# Fitting a helical minibinder to an SRPBCC family protein

A tryptophan on a short hydrophobic helix marked this site on an SRPBCC family protein from Actinomycetes. Leucines and valines accompanied it, and the neighbouring loops and strands carried several arginines.

Target sequence: MEQPVSESIRIAVPPEAVYRAVANVGDMGRWSPECTGAQVKDVGAAGLQAGDRFTGRNAVARRPPWSTRCTVTAAEPGRRFTFEVRGVGLPVAEWSYAFAPTADGRSTEVTETWVDQRGPLMWVLSTLVSGVRDRSAHNRRTMRVTLARLKESLESEYEAA

Starting minibinder, 94 residues: SDRFDALLDRLDDLIDNGSNDPDAAERIPDGALDALEDGEISNDSEVDRLLERLERRVKRAARRNGDDDDADELMRAIRASVRFIYRMAEERRR

Backbone model:
Amino acid sequence: MEQPVSESIRIAVPPEAVYRAVANVGDMGRWSPECTGAQVKDVGAAGLQAGDRFTGRNAVARRPPWSTRCTVTAAEPGRRFTFEVRGVGLPVAEWSYAFAPTADGRSTEVTETWVDQRGPLMWVLSTLVSGVRDRSAHNRRTMRVTLARLKESLESEYEAA
Amino acid sequence: SDRFDALLDRLDDLIDNGSNDPDAAERIPDGALDALEDGEISNDSEVDRLLERLERRVKRAARRNGDDDDADELMRAIRASVRFIYRMAEERRR
């Protein structure tokens, strides 16, 4: 079991817009080096809600891809989006995104947090599948990349609108 | 081989008891990958035995949670990875 990892970035986009991009999990492959996409079934007009499920698709270099089952545990527009990850019903991780507006409301401080929930079988399985030895160090790196790509994408799109 | 049997015993002990020791938890993912890379698996029969053992545990977990398709996909990925590691280690010994 590893310690939680958090990374933050400021994005020059209001919190509700950043939240919508993050909560649209099908687009995660645009930013994440490891998540290549997600499959989301029958989502209501309000988007994903607490209790909703989706399937994440993942890959690291030179390894076969794998799927994980995800359940949204918090969906608070412009404030918080959290989901838990399971593989074959075993706990894997909790991922959360917190959104805090700057004083003028035009920018957002986004904090991404990963909490390791793996038990021993999942430690072995996930290490064999991914080849990742230090999941905390690996995730800190990929989380920084994800946040930087999210910032670049959203600031470009928001300016053009 | 005796090294391989010891590997299986360490993996079983980790899986059954490892969550009670946080220091072991930090070291054992590396130990499992190192064991595969260091050639503690010496032949195809030992690869098959390892994969069968892991598959039984994965399928048991999947049955408890109704995730049989998830188990099949995960085991395909694990088989491919273990065989890749084994082949690389075998080639280095030639």

In the starting design, the binder's four helices gathered around the target helix spanning Pro120 to Ser130. Binder helix 2 also reached target Arg133, while helix 4 lay against target Val88. All structures and changes in binding described here were predicted, not measured.

## Variant 1

The binder substitutions were Leu33 to His in helix 2 and Asn65 to His in helix 3. Leu33 had rested against target Thr127, Gly131 and Arg133, and Asn65 against target Gly89. Predicted affinity was essentially unchanged, and the starting design remained the current lead.

His33 hydrogen-bonded to target Arg63 and touched Thr127 and Leu128, while His65 kept its neighbour. The new bond may have offset one lost between binder Asp30 and the target Arg133 backbone.

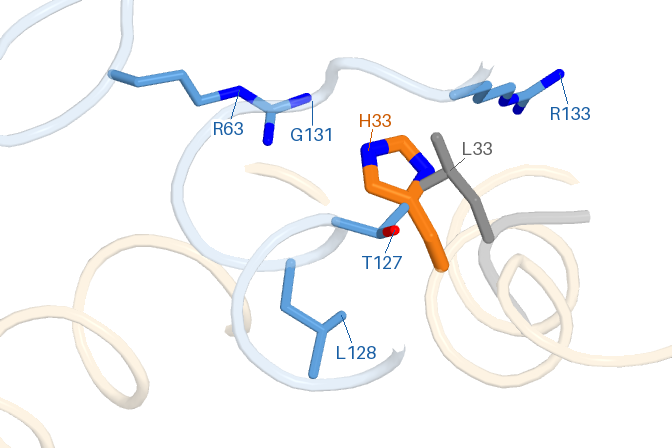
Leu33 to His, with the old side chain gray, the new one orange, and target Arg63, Thr127, Leu128 and Arg133 blue. Throughout, dashed lines are the polar contacts of just the one model drawn; the discussion ignores those that don't recur across predictions.

## Variant 2

Ile15 to Leu in binder helix 1 was paired with Leu54 to Lys in helix 3. Ile15 had touched target Leu121, and Leu54 had grazed target Val124, Leu125 and Leu128. Predicted affinity was far lower.

The binder could not be placed reliably, so no new contacts could be read. A charge facing three hydrophobic side chains was a plausible cause, though neither substitution was tested alone.

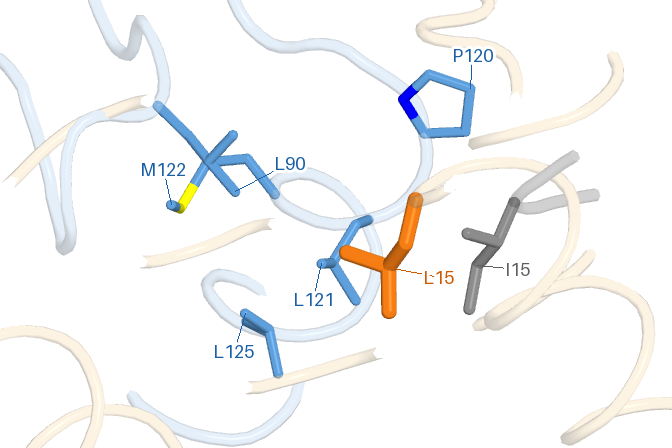
Ile15 to Leu, overlaid on the earlier pose, near target Pro120, Leu121 and Leu125.

## Variant 3

Ala25 to Val altered a binder contact with target Trp123. Alongside it, Glu73 to Lys replaced a helix 4 residue that had formed a salt bridge with target Arg57 and a hydrogen bond to target Ser67. Predicted affinity held about level.

Val25 stayed on the tryptophan, joined by binder Glu26, whereas Lys73 found no lasting partner. Either the lost polar contacts mattered little or the added packing compensated.

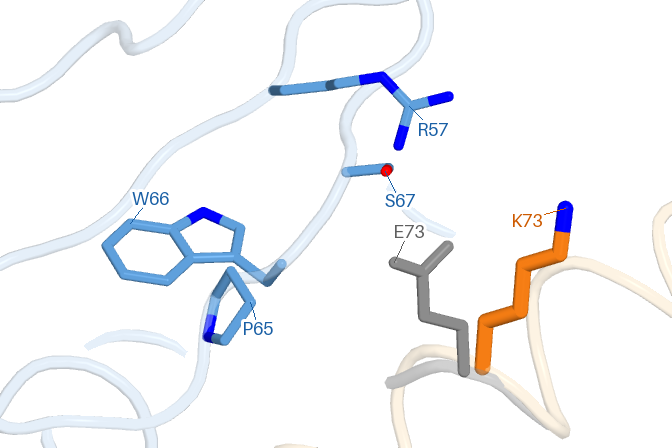
Glu73 to Lys beside target Arg57 and Ser67.

## Variant 4

Leu14 to Ala shortened a binder helix 1 side chain that had leaned on target Pro120. There was no appreciable change in predicted affinity. Alanine only brushed the proline, suggesting that this contact contributed little.

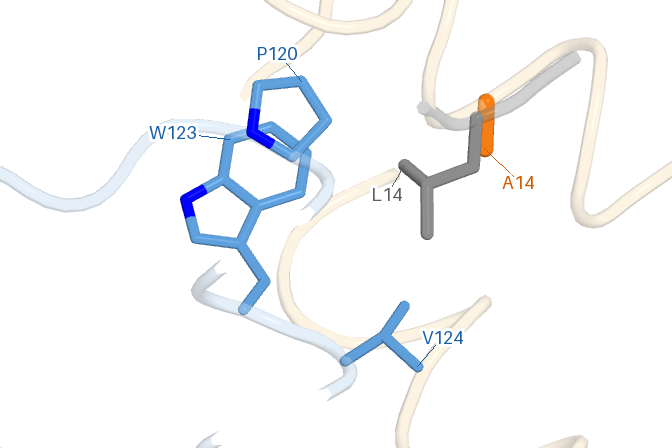
Leu14 to Ala near target Pro120, Trp123 and Val124.

## Variant 5

This variant combined Leu11 to Met, Leu36 to Gln and Ala77 to Gln, in binder helices 1, 2 and 4. The old residues had met target Val124, Leu128 (faintly) and Val129, respectively. The result was much lower predicted affinity.

The binder shifted. Met11 only skimmed target Leu128, Gln36 made no persistent contact, and Gln77 lay against target Trp66. Poorer packing along the hydrophobic target helix probably contributed, but no single substitution could be blamed.

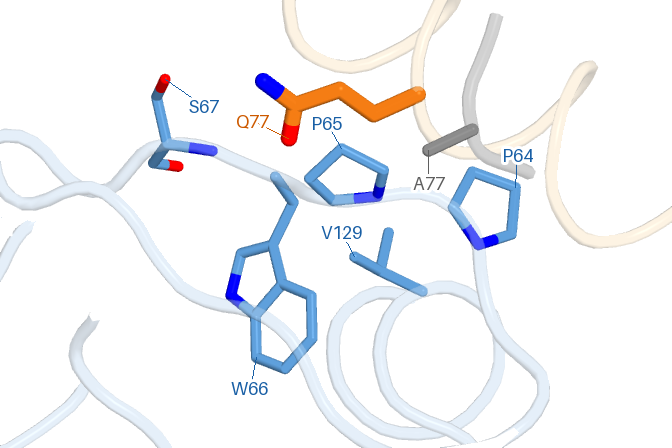
Ala77 to Gln among target Pro64, Trp66 and Val129.

## Variant 6

Val58 to Phe in binder helix 3 came with Ala71 to Ser in helix 4. Val58 had sat against target Leu125, and Ala71 just within reach of target Val88. Predicted affinity fell steeply.

No dependable binding arrangement emerged. The phenyl ring may have been too large for the valine's space, although the serine could also have played a part.

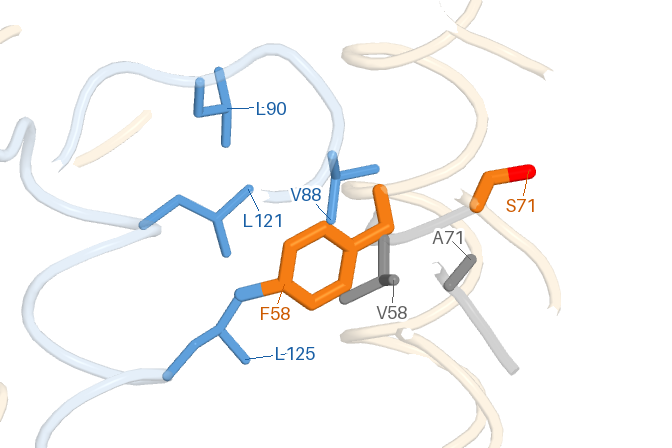
Val58 to Phe and Ala71 to Ser, with target Val88, Leu90, Leu121 and Leu125.

## Variant 7

Arg60 to Lys and Asp70 to Glu both preserved charge. Binder Arg60 had no regular target partner, while Asp70, in helix 4, had touched target Arg69 and Val88. Predicted affinity was higher, and the variant became the current lead.

Lys60 remained unengaged. Glu70 added a contact with target Gly87 and a hydrogen bond to the Val88 backbone, as binder Asp67 let go of that loop. Glutamate's longer reach was a possible explanation, but its effect was not isolated.

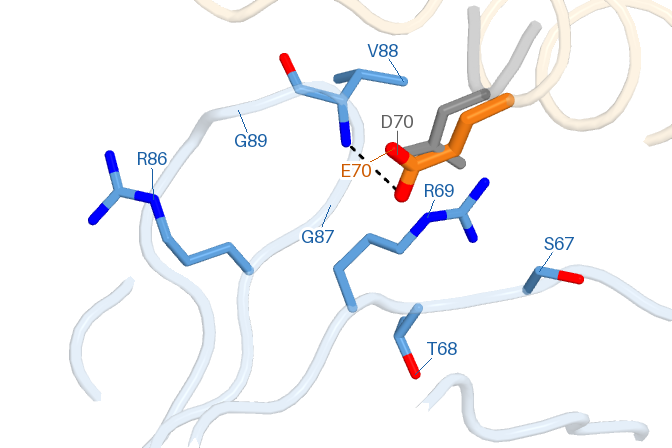
Asp70 to Glu beside target Arg69, Gly87 and Val88.

## Variant 8

Asp30 to Asn neutralized a binder helix 2 residue that, in the current lead, formed a salt bridge with target Arg133. This gave higher predicted affinity, and the substitution was carried forward.

Asn30 lay along the arginine and hydrogen-bonded to its backbone, and binder Leu33 gained contact with target Leu128. An amide, which can donate hydrogen bonds and costs less to desolvate, apparently suited this spot better than a carboxylate.

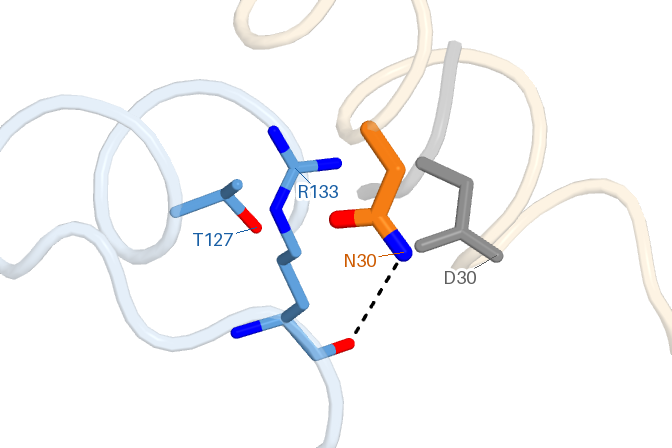
Asp30 to Asn with target Thr127 and Arg133.

## Variant 9

Leu33 to Arg was combined with Ala77 to Leu. Binder Leu33 had contacted target Thr127, Leu128, Gly131 and Arg133, while Ala77 had lightly met target Pro64, Pro65, Trp66 and Val129. Predicted affinity came out lower.

Arg33 hydrogen-bonded to the target Gly131 backbone but sat near target Arg63 and Arg133. Leu77 pressed on target Trp66, and binder Ser81 lost its hydrogen bonds to the target helix. Charge repulsion, crowding or both may have been responsible.

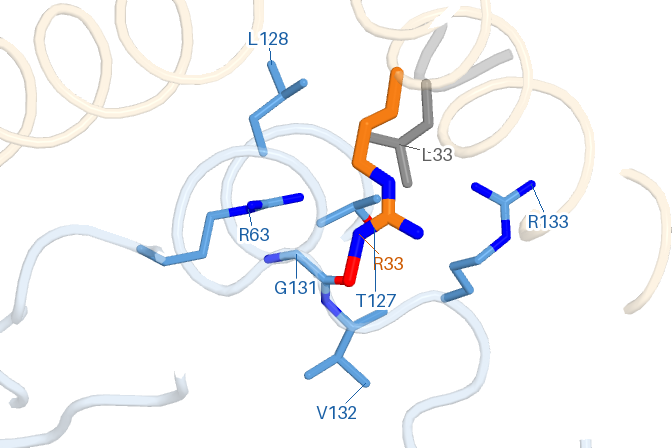
Leu33 to Arg near target Arg63, Gly131 and Arg133.

## Variant 10

Leu33 to Val, on its own, changed the binder residue spanning target Thr127, Leu128, Gly131 and Arg133. Lower predicted affinity followed. Of those partners, valine kept only Arg133, and was probably too short to reach the end of the target helix.

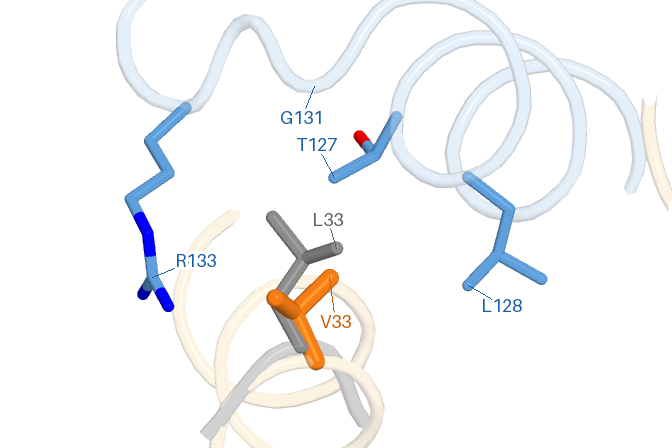
Leu33 to Val facing target Thr127, Leu128, Gly131 and Arg133.

## Variant 11

Leu33 to Ile revisited that binder position, together with Leu54 to Tyr and Leu74 to Ile. Leu54 had grazed the target helix, and Leu74 had rested on target Val88. Predicted affinity was markedly lower.

Ile33 lost target Gly131, Tyr54 met target Val124, and Ile74 kept its partner. Binder Asn30 also lost its hydrogen bond. Tyrosine's bulk or isoleucine's branching near the backbone may have disturbed the fit.

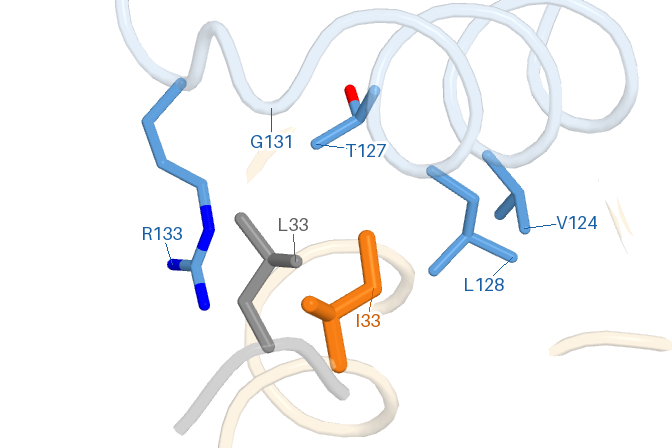
Leu33 to Ile with target Thr127, Leu128, Gly131 and Arg133.

## Variant 12

The binder received Leu14 to Asp, Ala71 to Leu and Ala77 to Val. Leu14 had touched target Pro120 and Trp123, while the alanines had made glancing contacts, Ala71 with target Val88 and Ala77 around target Trp66 and Val129. Predicted affinity scarcely moved.

Leu71 and Val77 settled against those neighbours, whereas Asp14 hardly reached the proline. Gains on binder helix 4 may have balanced losses on helix 1.

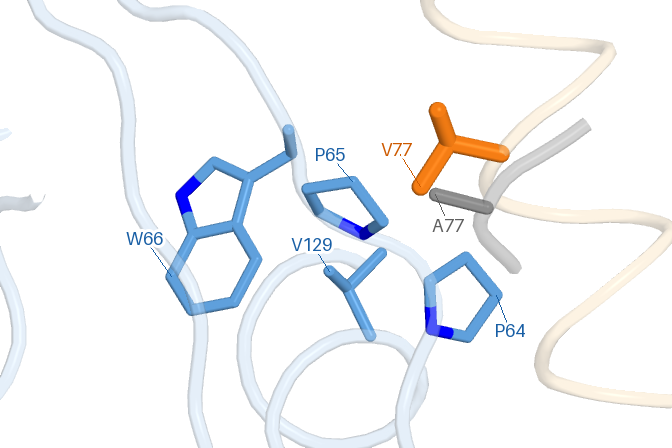
Ala77 to Val beside target Trp66 and Val129.

## Variant 13

Pro22 to Glu, in a binder loop without stable target contact, accompanied Glu70 to Tyr and Ile78 to Ala. Glu70 had engaged target Arg69 and Val88, and Ile78 target Leu125 and Val129. Predicted affinity stayed close to that of the current lead.

Glu22 brushed target Met1, and Ala78 gave up most of its packing. Tyr70 kept the glutamate's neighbours but hydrogen-bonded to the target Ser67 backbone. New contacts between binder helix 3 and target Val88 perhaps made up the loss.

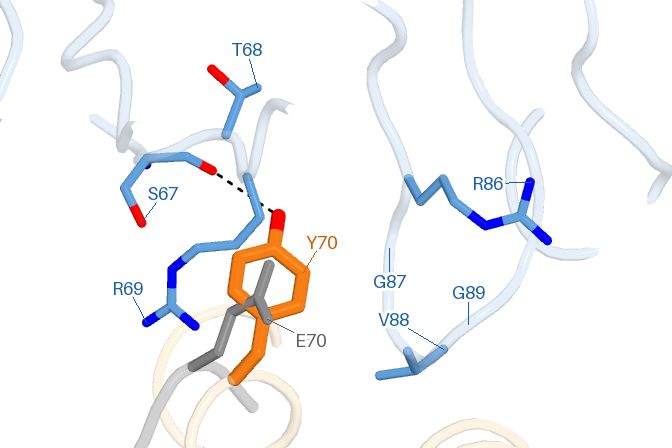
Glu70 to Tyr near target Ser67, Arg69 and Val88.

## Variant 14

Ala77 to Arg and Phe84 to Tyr both lay in binder helix 4. Ala77 had skimmed target Pro64, Pro65, Trp66 and Val129, and Phe84 target Arg63. The pair lowered predicted affinity.

Arg77 touched target Pro65 and Trp66 and hydrogen-bonded to the proline's backbone, while Tyr84 met target Arg62. Binder Leu33 lost target Leu128, hinting that the added bulk unsettled nearby packing.

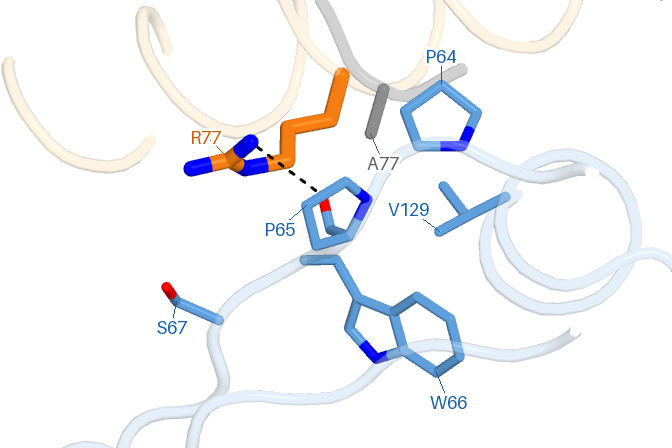
Ala77 to Arg with target Pro65, Trp66 and Val129.

## Variant 15

Ile78 to Val trimmed a binder side chain lying on target Leu125 and Val129. Predicted affinity was about the same. Valine retained both partners, so the extra carbon seemed dispensable.

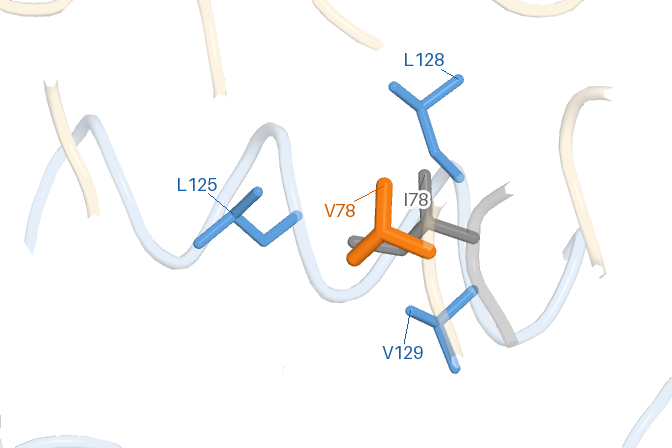
Ile78 to Val facing target Leu125, Leu128 and Val129.

## Variant 16

Ile15 to Met, Ala25 to Asn and Arg57 to His spanned the first three binder helices. Ile15 had touched target Leu121 and Val124, Ala25 target Trp123, and binder Arg57 target Leu121. Predicted affinity rose, and all three were kept.

Each new residue retained the same partners. Elsewhere, binder Glu26 reached target Trp123, Leu54 closed on target Leu128, and Glu37 formed a salt bridge with target Arg63, while some other contacts lapsed. The contacts did not reveal which substitution helped.

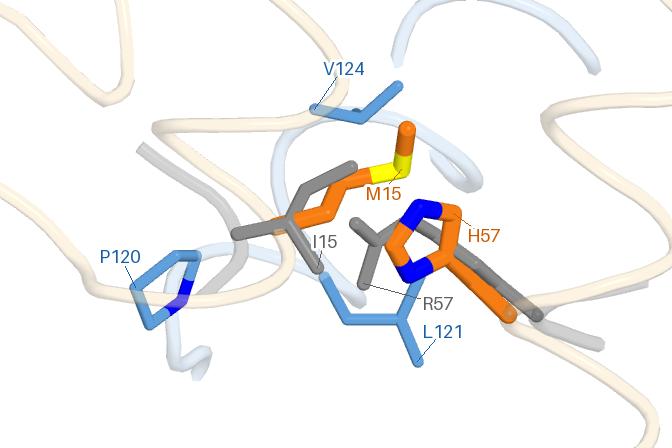
Ile15 to Met and Arg57 to His around target Pro120, Leu121 and Val124.

## What the target wants from a binder

Variant 16 was the best design, with far higher predicted affinity than the start and a confidently modelled interface. It carried Ile15 to Met, Ala25 to Asn, Asp30 to Asn, Arg57 to His, Arg60 to Lys and Asp70 to Glu.

Final sequence: SDRFDALLDRLDDLMDNGSNDPDANERIPNGALDALEDGEISNDSEVDRLLERLERHVKKAARRNGDDDEADELMRAIRASVRFIYRMAEERRR

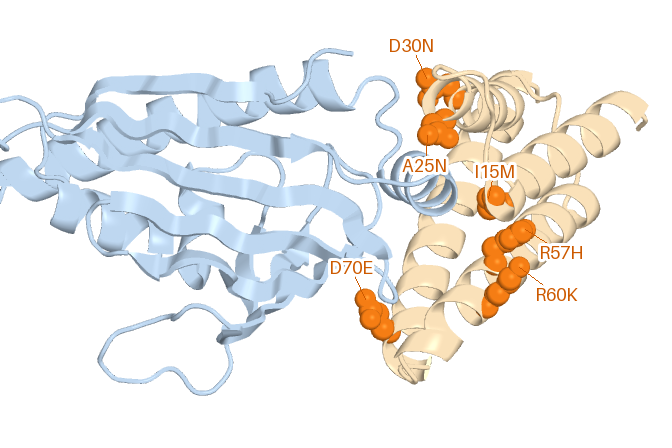
The final complex, with the target pale blue, the binder pale orange and side chains differing from the start as orange spheres.

The predictions favored a hydrophobic cradle for the target helix, including binder Leu11, Met15, Pro29, Leu33, Leu54 and Val58. Position 33 needed reach, with leucine preferred to valine. Around this core they favored hydrogen bonds to the target backbone from binder Asn30, Asn65, Glu70 and Ser81, and acidic residues at 34, 37 and 73 facing target arginines. Only Asn30 was shown to raise predicted affinity by itself.

Binder positions 14 and 78 tolerated smaller side chains. On the less certain evidence of combined substitutions, the predictions favored keeping position 77 small and avoiding arginine at 33, lysine or tyrosine at 54, and phenylalanine at 58.